# A nanobody against a bacterial BRCT domain

The starting design is a nanobody (VHH) of 119 residues, modelled against a BRCT domain-containing protein from a Flavobacteriaceae bacterium. All structures and binding outcomes here are computed, not measured.

Target sequence: MNTKESLQGKAIVISGVFEKYSRKELKAIIGEGGGKASSSISKNTSFILAGDKMGPNKKLKAEELNIEMIGEEEFIKKYI

Starting nanobody sequence: QVQLQESGGGLVQAGGSLRLSCAASGTISRFIPMGWYRQAPGKQREWVAGILLRVFPKYADFVKGRFTISRDNAKNTVFLQMNSLKPEDTAVYYCNRYDRSTGEGEGPWGKGTQVTVSS

A model of the two together, with the target as the first chain:
């Protein structure tokens, strides 16, 4: 059973450092899936792909805008 | 579960070239890292090369400059172009999906394809 979700149309902020993929690789995966990687959190952000060393200002902004944060393992399970 | 079948092996003189193919029985997501492995008699299977999407290849140190991994998503096929082959490249070659951080194969192993390099 393929349970993978689609990246099509998703606006994703990549923040922090990751274990399995580089930020460049994650950006390419998102683009190949029809999404957009951006550096800025806005109310149009679908979710934040959060790695280690995510800065406190981005974390605070995500909480203020009620933007979901997911880690690398969850991203892989959902989309890859 | 997608089935993988390796082909393209054979007997070749040292310095020669071979192109291995890894055909899938169904669609392999272009997001899944795919890799090549090899196993010589009496040795453990070792990672040779891997590719993410079509543009992020990685190679084991012993390969540097001699082999090129590629994939064709329309054909559900991954390739290994092997140039400047040496007798120490003699092994059964396998493809598999793999964990990009550990290099370990994550799916079932196929029968592989024998590569024999004569001096």
């Amino acid at each position: 059973m393929n349970t993978k979700e689609s990246l099509q149309g998703k606006a994703i902020v990549i923040s922090g450092v990751f274990e399995k993929y580089s930020r460049k690789e994650l950006k390419a995966i998102i683009g190949e899936g029809g999404g957009k990687a951006s550096s800025s959190i806005s109310k149009n952000t679908s979710f934040i792909l959060a790695g280690d060393k995510m800065g406190p200002n981005k974390k605070l902004k995500a909480e203020e805008l009620n933007i979901e944060m997911i880690g690398e393992e969850e991203f892989i399970k959902k989309y890859i | 579960q997608v089935q993988l079948q390796e082909s393209g092996g054979g007997l070749v003189q040292a310095g020669g070239s071979l192109r291995l193919s890894c055909a899938a029985s169904g669609t392999i997501s272009r997001f899944i890292p795919m890799g090549w492995y090899r196993q010589a008699p009496g040795k453990q299977r070792e990672w040779v090369a891997g590719i993410l999407l079509r543009v992020f290849p990685k190679y084991a140190d012993f390969v540097k400059g001699r082999f090129t991994i590629s994939r064709d998503n329309a054909k559900n096929t991954v390739f290994l172009q092997m140039n400047s082959l040496k007798p120490e490249d003699t092994a059964v070659y396998y493809c598999n999906r793999y964990d990009r951080s550990t290099g370990e194969g994550e799916g079932p192993w196929g029968k592989g394809t024998q590569v024999t390099v004569s001096s």

Residues are numbered sequentially along each chain, not by an antibody scheme. The nanobody sits across a target helix that includes K24, E25, A28, I29, E32 and G33, and reaches the loop residues K20, Y21 and I80.

In the binder's CDR1, R30 engages target E32, F31 lies between the helix and target I80, and P33 rests on target Y21. From CDR2, L52, L53 and F56 cover the helix face. In CDR3, D99 and R100 form salt bridges with target K20 and E25 respectively, and S101 lies against K20.

Each mutant is built from and compared with the working design, the best sequence so far. Substitutions always refer to the binder.

## CDR1 and CDR2 along the helix

F31->P, in CDR1, gives a worse predicted binder. The phenylalanine ring lies against target I29, E32, G33 and I80, whereas the mutant cannot be placed reliably on the target. Glycine leaves room on a helix surface for a broad, flat side chain. Proline probably falls short of that space, and it also restricts the loop's backbone.

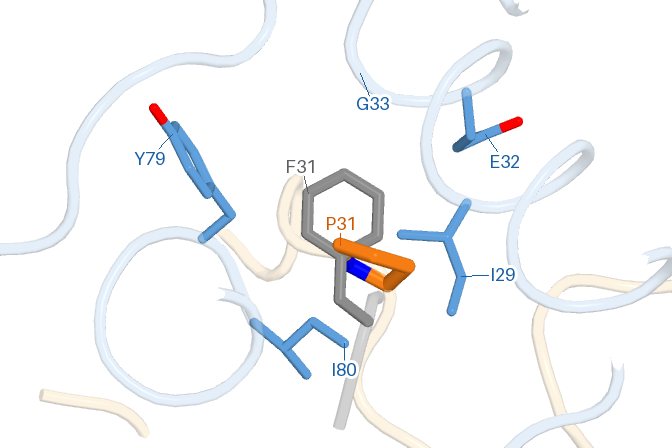
F31->P beside target I29, E32, G33 and I80, with the old side chain in gray, the new one in orange and target residues in blue. Here and below, any dashes link polar atoms that lie close in one sampled model; a bond that most other predictions lack is treated as absent in the text.

P33->S, also in CDR1, greatly weakens predicted binding. Proline rests on target Y21, and with serine the model finds no dependable arrangement of the complex. Proline rings stack well on aromatic rings and stiffen a loop, so the small, polar serine may give up both benefits.

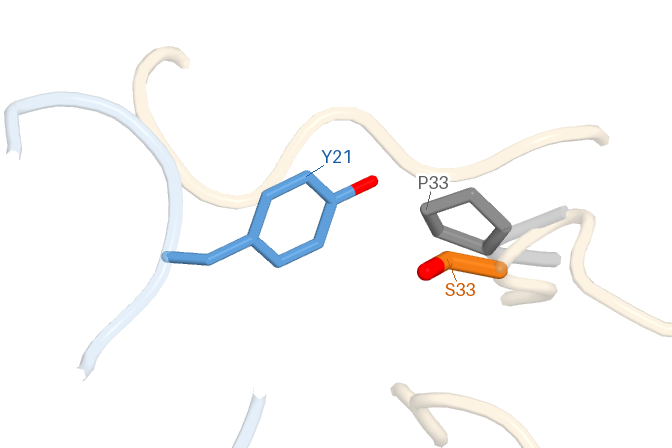
P33->S beside target Y21.

After F56->G in CDR2, the modelled interface is plausibly far less stable. F56 covers target K24, E25 and A28, and the glycine mutant has no well-defined binding mode. Lysine and glutamate have hydrocarbon stems beneath their charged tips, which together with alanine offer a nonpolar bed for a ring. Glycine presumably leaves that bed bare while loosening the loop.

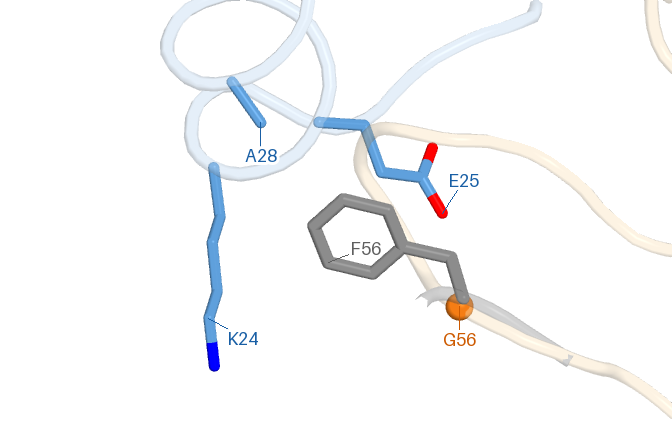
F56->G beside target K24, E25 and A28, with the mutant laid onto the working design's pose.

With R30->K in CDR1 and L52->Y in CDR2, predicted binding trails far behind that of the working design. R30 lies against target E32, forming a salt bridge with its side chain and a hydrogen bond to its backbone. L52 nestles among target Y21, E25 and I29. The mutant's placement is uncertain. Lysine keeps the charge but lacks arginine's spread of hydrogen-bond donors, and tyrosine may not fit leucine's space. Either could be responsible.

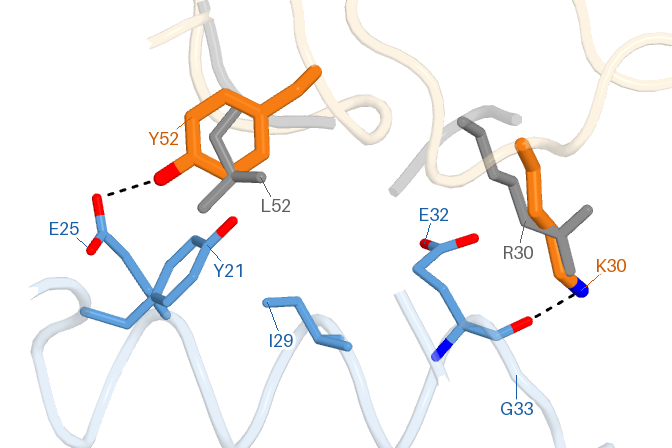
R30->K and L52->Y beside target Y21, E25, I29 and E32.

## The K20 loop and the sides of the helix

P57->T in CDR2, together with D99->S in CDR3, yields a worse predicted binder. P57 has no lasting contact with the target, while D99 pairs with target K20. No reliable complex emerges for the mutant. Losing the charge pair is one possible cause and freeing the CDR2 backbone is another.

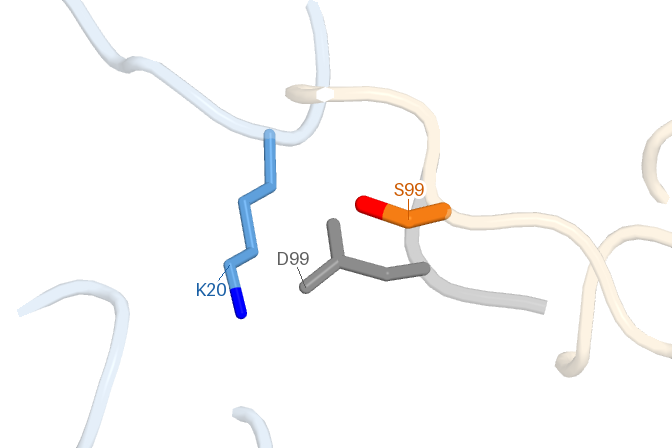
D99->S, from the mutant that also carries P57->T, beside target K20.

D99->S alone weakens predicted binding. The aspartate's salt bridge to target K20 cannot be made by neutral serine, and the binder's position is again unresolved. This substitution is therefore enough to cause a decline without P57->T, probably because the lysine loses its negative partner.

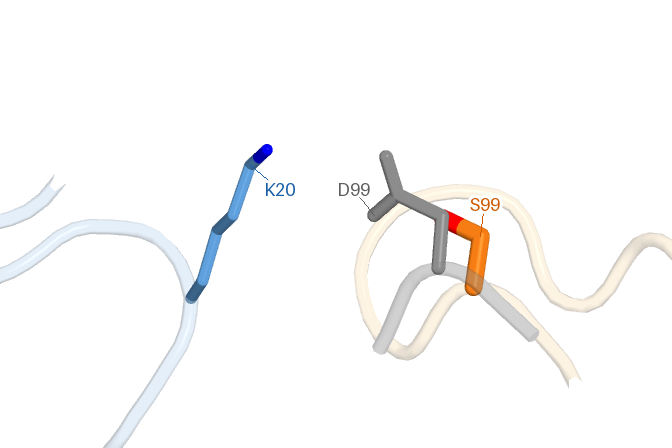
D99->S beside target K20.

The modelled interface after F31->Y is plausibly less stable. The ring that meets target I29, E32, G33 and I80 gains only a hydroxyl, yet the mutant does not settle into a clear pose. The hydroxyl may crowd the site or be buried without a partner. Taken with the proline result, this suggests that both shape and nonpolar character matter here.

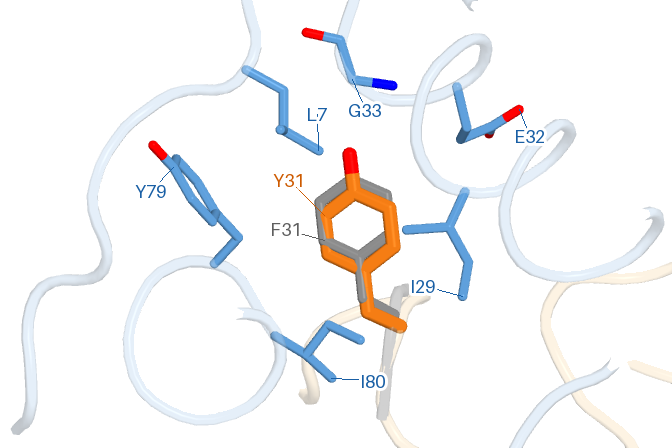
F31->Y among target L7, I29, E32, G33, Y79 and I80.

Predicted binding by the K58->Y mutant, in CDR2, falls behind that of the working design. K58 only grazes target E25, and the tyrosine version cannot be positioned with confidence. So faint a contact explains little, although a positive charge near the glutamate could help without forming a steady salt bridge.

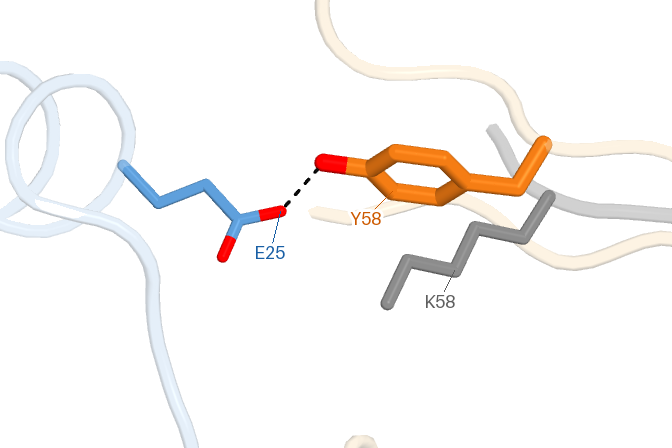
K58->Y beside target E25.

F31->Y combined with L52->Y gives a far worse predicted binder. The original side chains flank target I29, with F31 extending toward I80 and L52 toward Y21, and the mutant lacks a trustworthy pose. The decline is larger than for F31->Y alone, which suggests that tyrosine at 52 adds a cost of its own, perhaps through its bulk.

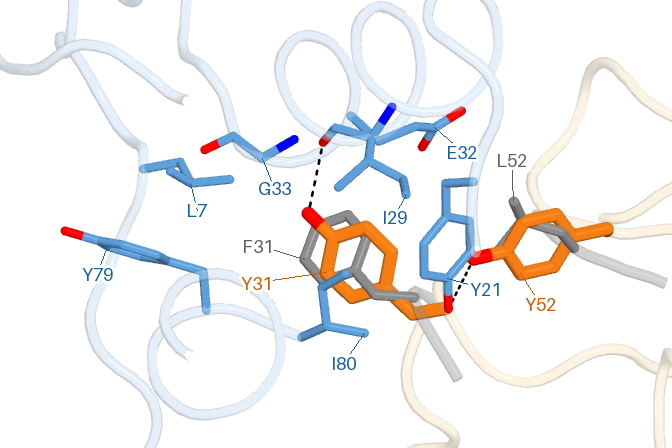
F31->Y and L52->Y beside target Y21, I29, E32, G33 and I80.

D99->S with T102->G, both in CDR3, weakens predicted binding. D99 supplies the salt bridge to target K20, whereas T102 makes no regular contact. How the mutant would sit remains unclear. Every mutant carrying D99->S falls behind, and glycine at 102 does not make up the loss.

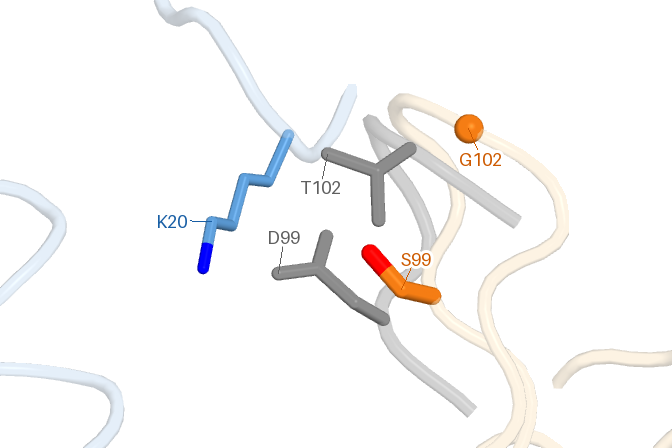
D99->S and T102->G near target K20.

## The CDR loops at and around the contact surface

After Y98->S in CDR3, the modelled interface is plausibly more stable. Neither tyrosine nor serine touches the target consistently, so contacts do not explain the gain. A smaller side chain might let the loop position the adjacent D99 and R100 more easily. Y98->S is carried forward into the working design.

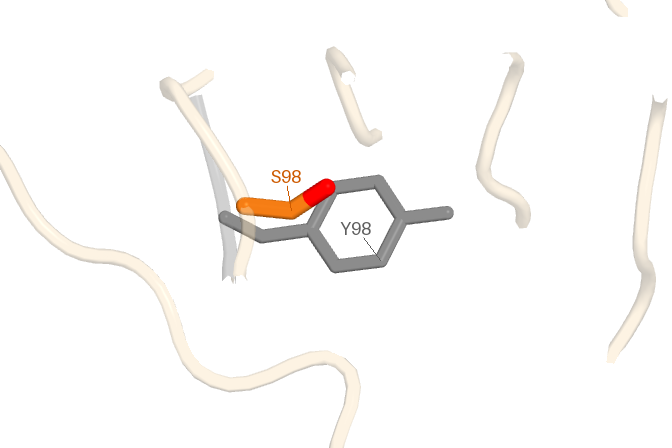
Y98->S, with no target residue close enough to be drawn.

With I32->L in CDR1 and L52->I in CDR2, predicted binding lags far behind that of the working design. I32 leans on target I80 at this stage, and L52 on Y21, E25 and I29. The mutant finds no convincing placement. Both substitutions preserve size and hydrophobicity but move a branch point, which suggests that exact shape matters at one or both positions.

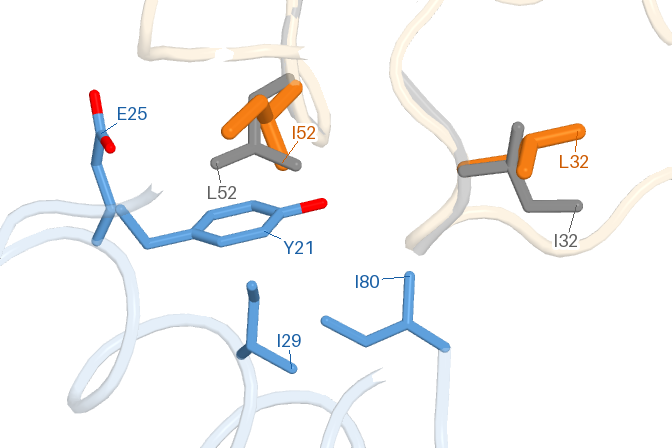
I32->L and L52->I beside target Y21, E25, I29 and I80.

R54->T in CDR2, together with G105->A in CDR3, produces a better predicted binder. Neither position holds a steady target contact before or after, so the interface offers no direct explanation. Threonine removes a long, charged side chain and alanine limits backbone freedom, but their effects cannot be separated. Both join Y98->S in the working design.

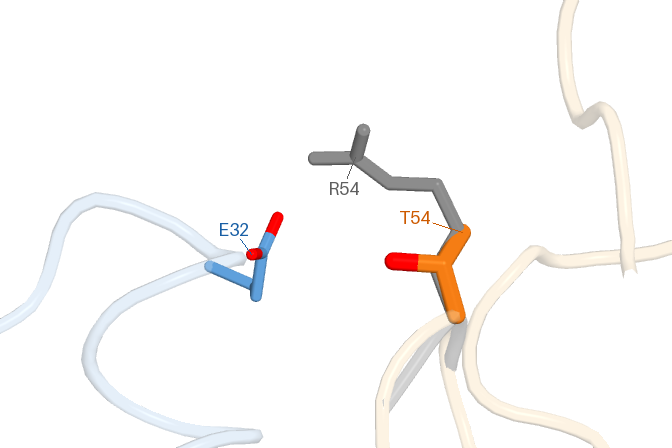
R54->T, from the mutant that also carries G105->A, near target E32.

R100->Y, in CDR3, sharply weakens predicted binding. In the working design, the arginine lies on target Y21 and forms a salt bridge with E25. Tyrosine still presses against E25, but the charge pair and the Y21 contact are gone. The site appears to need arginine's combination of positive charge and reach, which a neutral ring cannot supply.

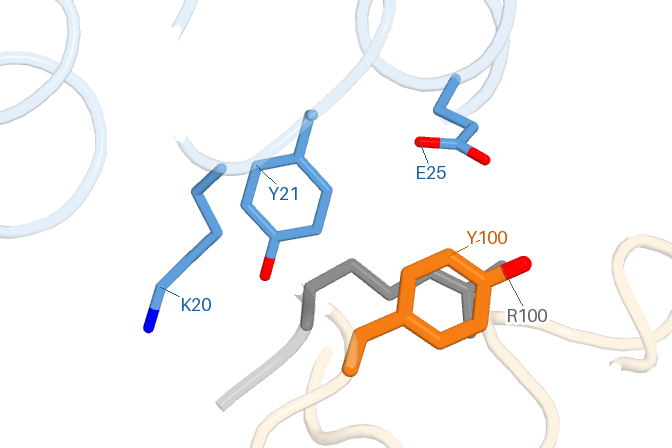
R100->Y beside target K20, Y21 and E25.

The modelled interface after R30->D and L52->A is plausibly much less stable. R30 now holds target E32 through the backbone hydrogen bond, and L52 still meets Y21, E25 and I29. The mutant has no secure pose. Aspartate would put a negative charge near the glutamate, while alanine would leave much of leucine's space empty. Either change could account for the decline.

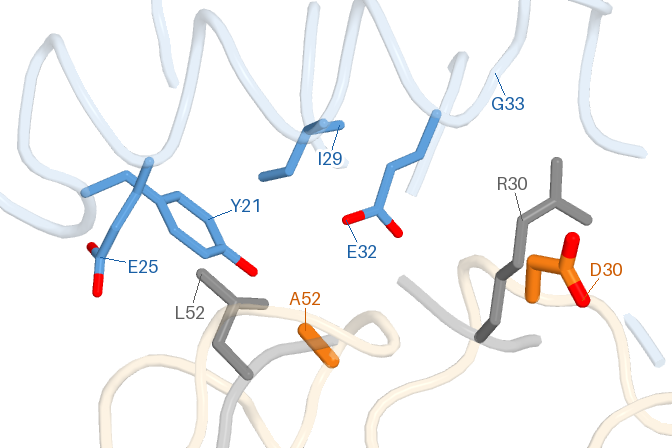
R30->D and L52->A beside target Y21, E25, I29 and E32.

## The helix end and the target's termini

With F31->I in CDR1 and L53->T in CDR2, predicted binding falls far short of the working design's. Isoleucine keeps the contacts with target I29 and E32 but loses those with G33 and I80. Threonine touches target A28, I29 and E32, as leucine does, though with less nonpolar surface. Binder T54 gains a hydrogen bond to E32, which does not compensate. Poorer hydrophobic packing is a likely cause, but neither substitution can be singled out.

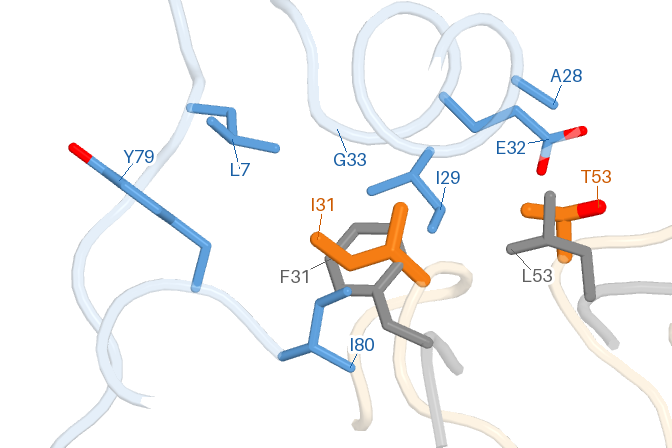
F31->I and L53->T beside target A28, I29, E32, G33 and I80.

I32->Q, in CDR1, gives a better predicted binder. In the current working design, I32 no longer has a steady target contact, and glutamine merely brushes target I80. That touch hardly accounts for the gain. A polar side chain may simply suit this position at the rim of the interface better than isoleucine or leucine. I32->Q is carried forward.

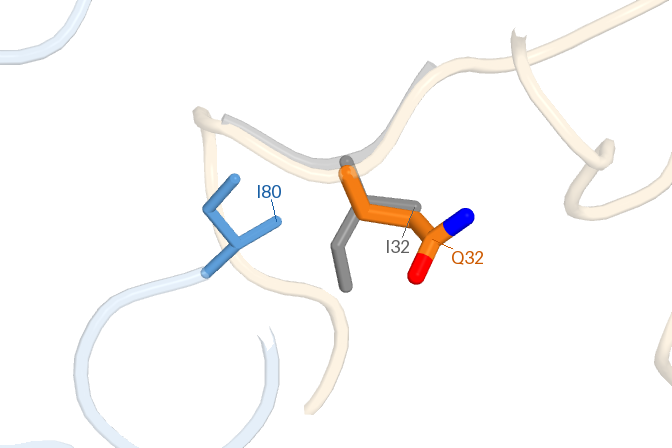
I32->Q beside target I80.

S29->Y, in CDR1, greatly weakens predicted binding. Serine makes only glancing contact with target I80. Tyrosine instead reaches target K4, near the N-terminus, lying against it and hydrogen bonding to its backbone. The new contacts do not explain the decline, though accommodating the ring might disturb the neighbouring R30 and F31.

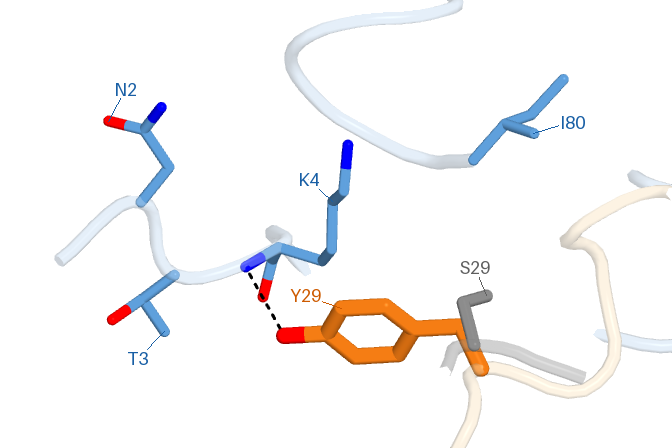
S29->Y beside target N2, T3, K4 and I80.

## What the target wants from a binder

The best design overall carries I32->Q, R54->T, Y98->S and G105->A. It is predicted to bind far better than the starting design, and its interface is modelled with confidence.

Final nanobody sequence: QVQLQESGGGLVQAGGSLRLSCAASGTISRFQPMGWYRQAPGKQREWVAGILLTVFPKYADFVKGRFTISRDNAKNTVFLQMNSLKPEDTAVYYCNRSDRSTGEAEGPWGKGTQVTVSS

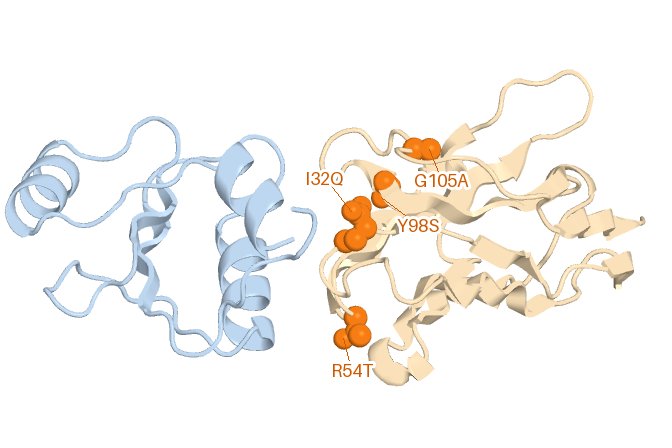
The whole final complex, with the target in pale blue, the binder in pale orange and the side chains that differ from the start as orange spheres.

The predictions favor a closely fitted, nonpolar cover for the target helix and its neighbours. On the binder, that means phenylalanine at 31 reaching target G33 and I80, proline at 33 on target Y21, and a large side chain such as phenylalanine at 56 over target K24, E25 and A28. Leucines at 52 and 53 complete the cover around target I29, although both were changed only alongside other positions.

Around this core, the predictions favor complementary charges: binder D99 for target K20, and binder R100 for target E25. In the final model, R100 also lies against K20 and Y21, with S101 beside K20. Binder R30 keeps its hydrogen bond to the backbone of target E32, though its contribution is never isolated.

The changes to avoid are shrinking or reshaping the core side chains, adding a hydroxyl to F31, neutralizing either CDR3 salt bridge, and placing tyrosine at 29 or 58. The predicted gains all come from positions with little or no target contact: glutamine at 32, serine at 98, and threonine at 54 paired with alanine at 105. For this target, the predictions favor preserving the contact residues and refining the loops that hold them.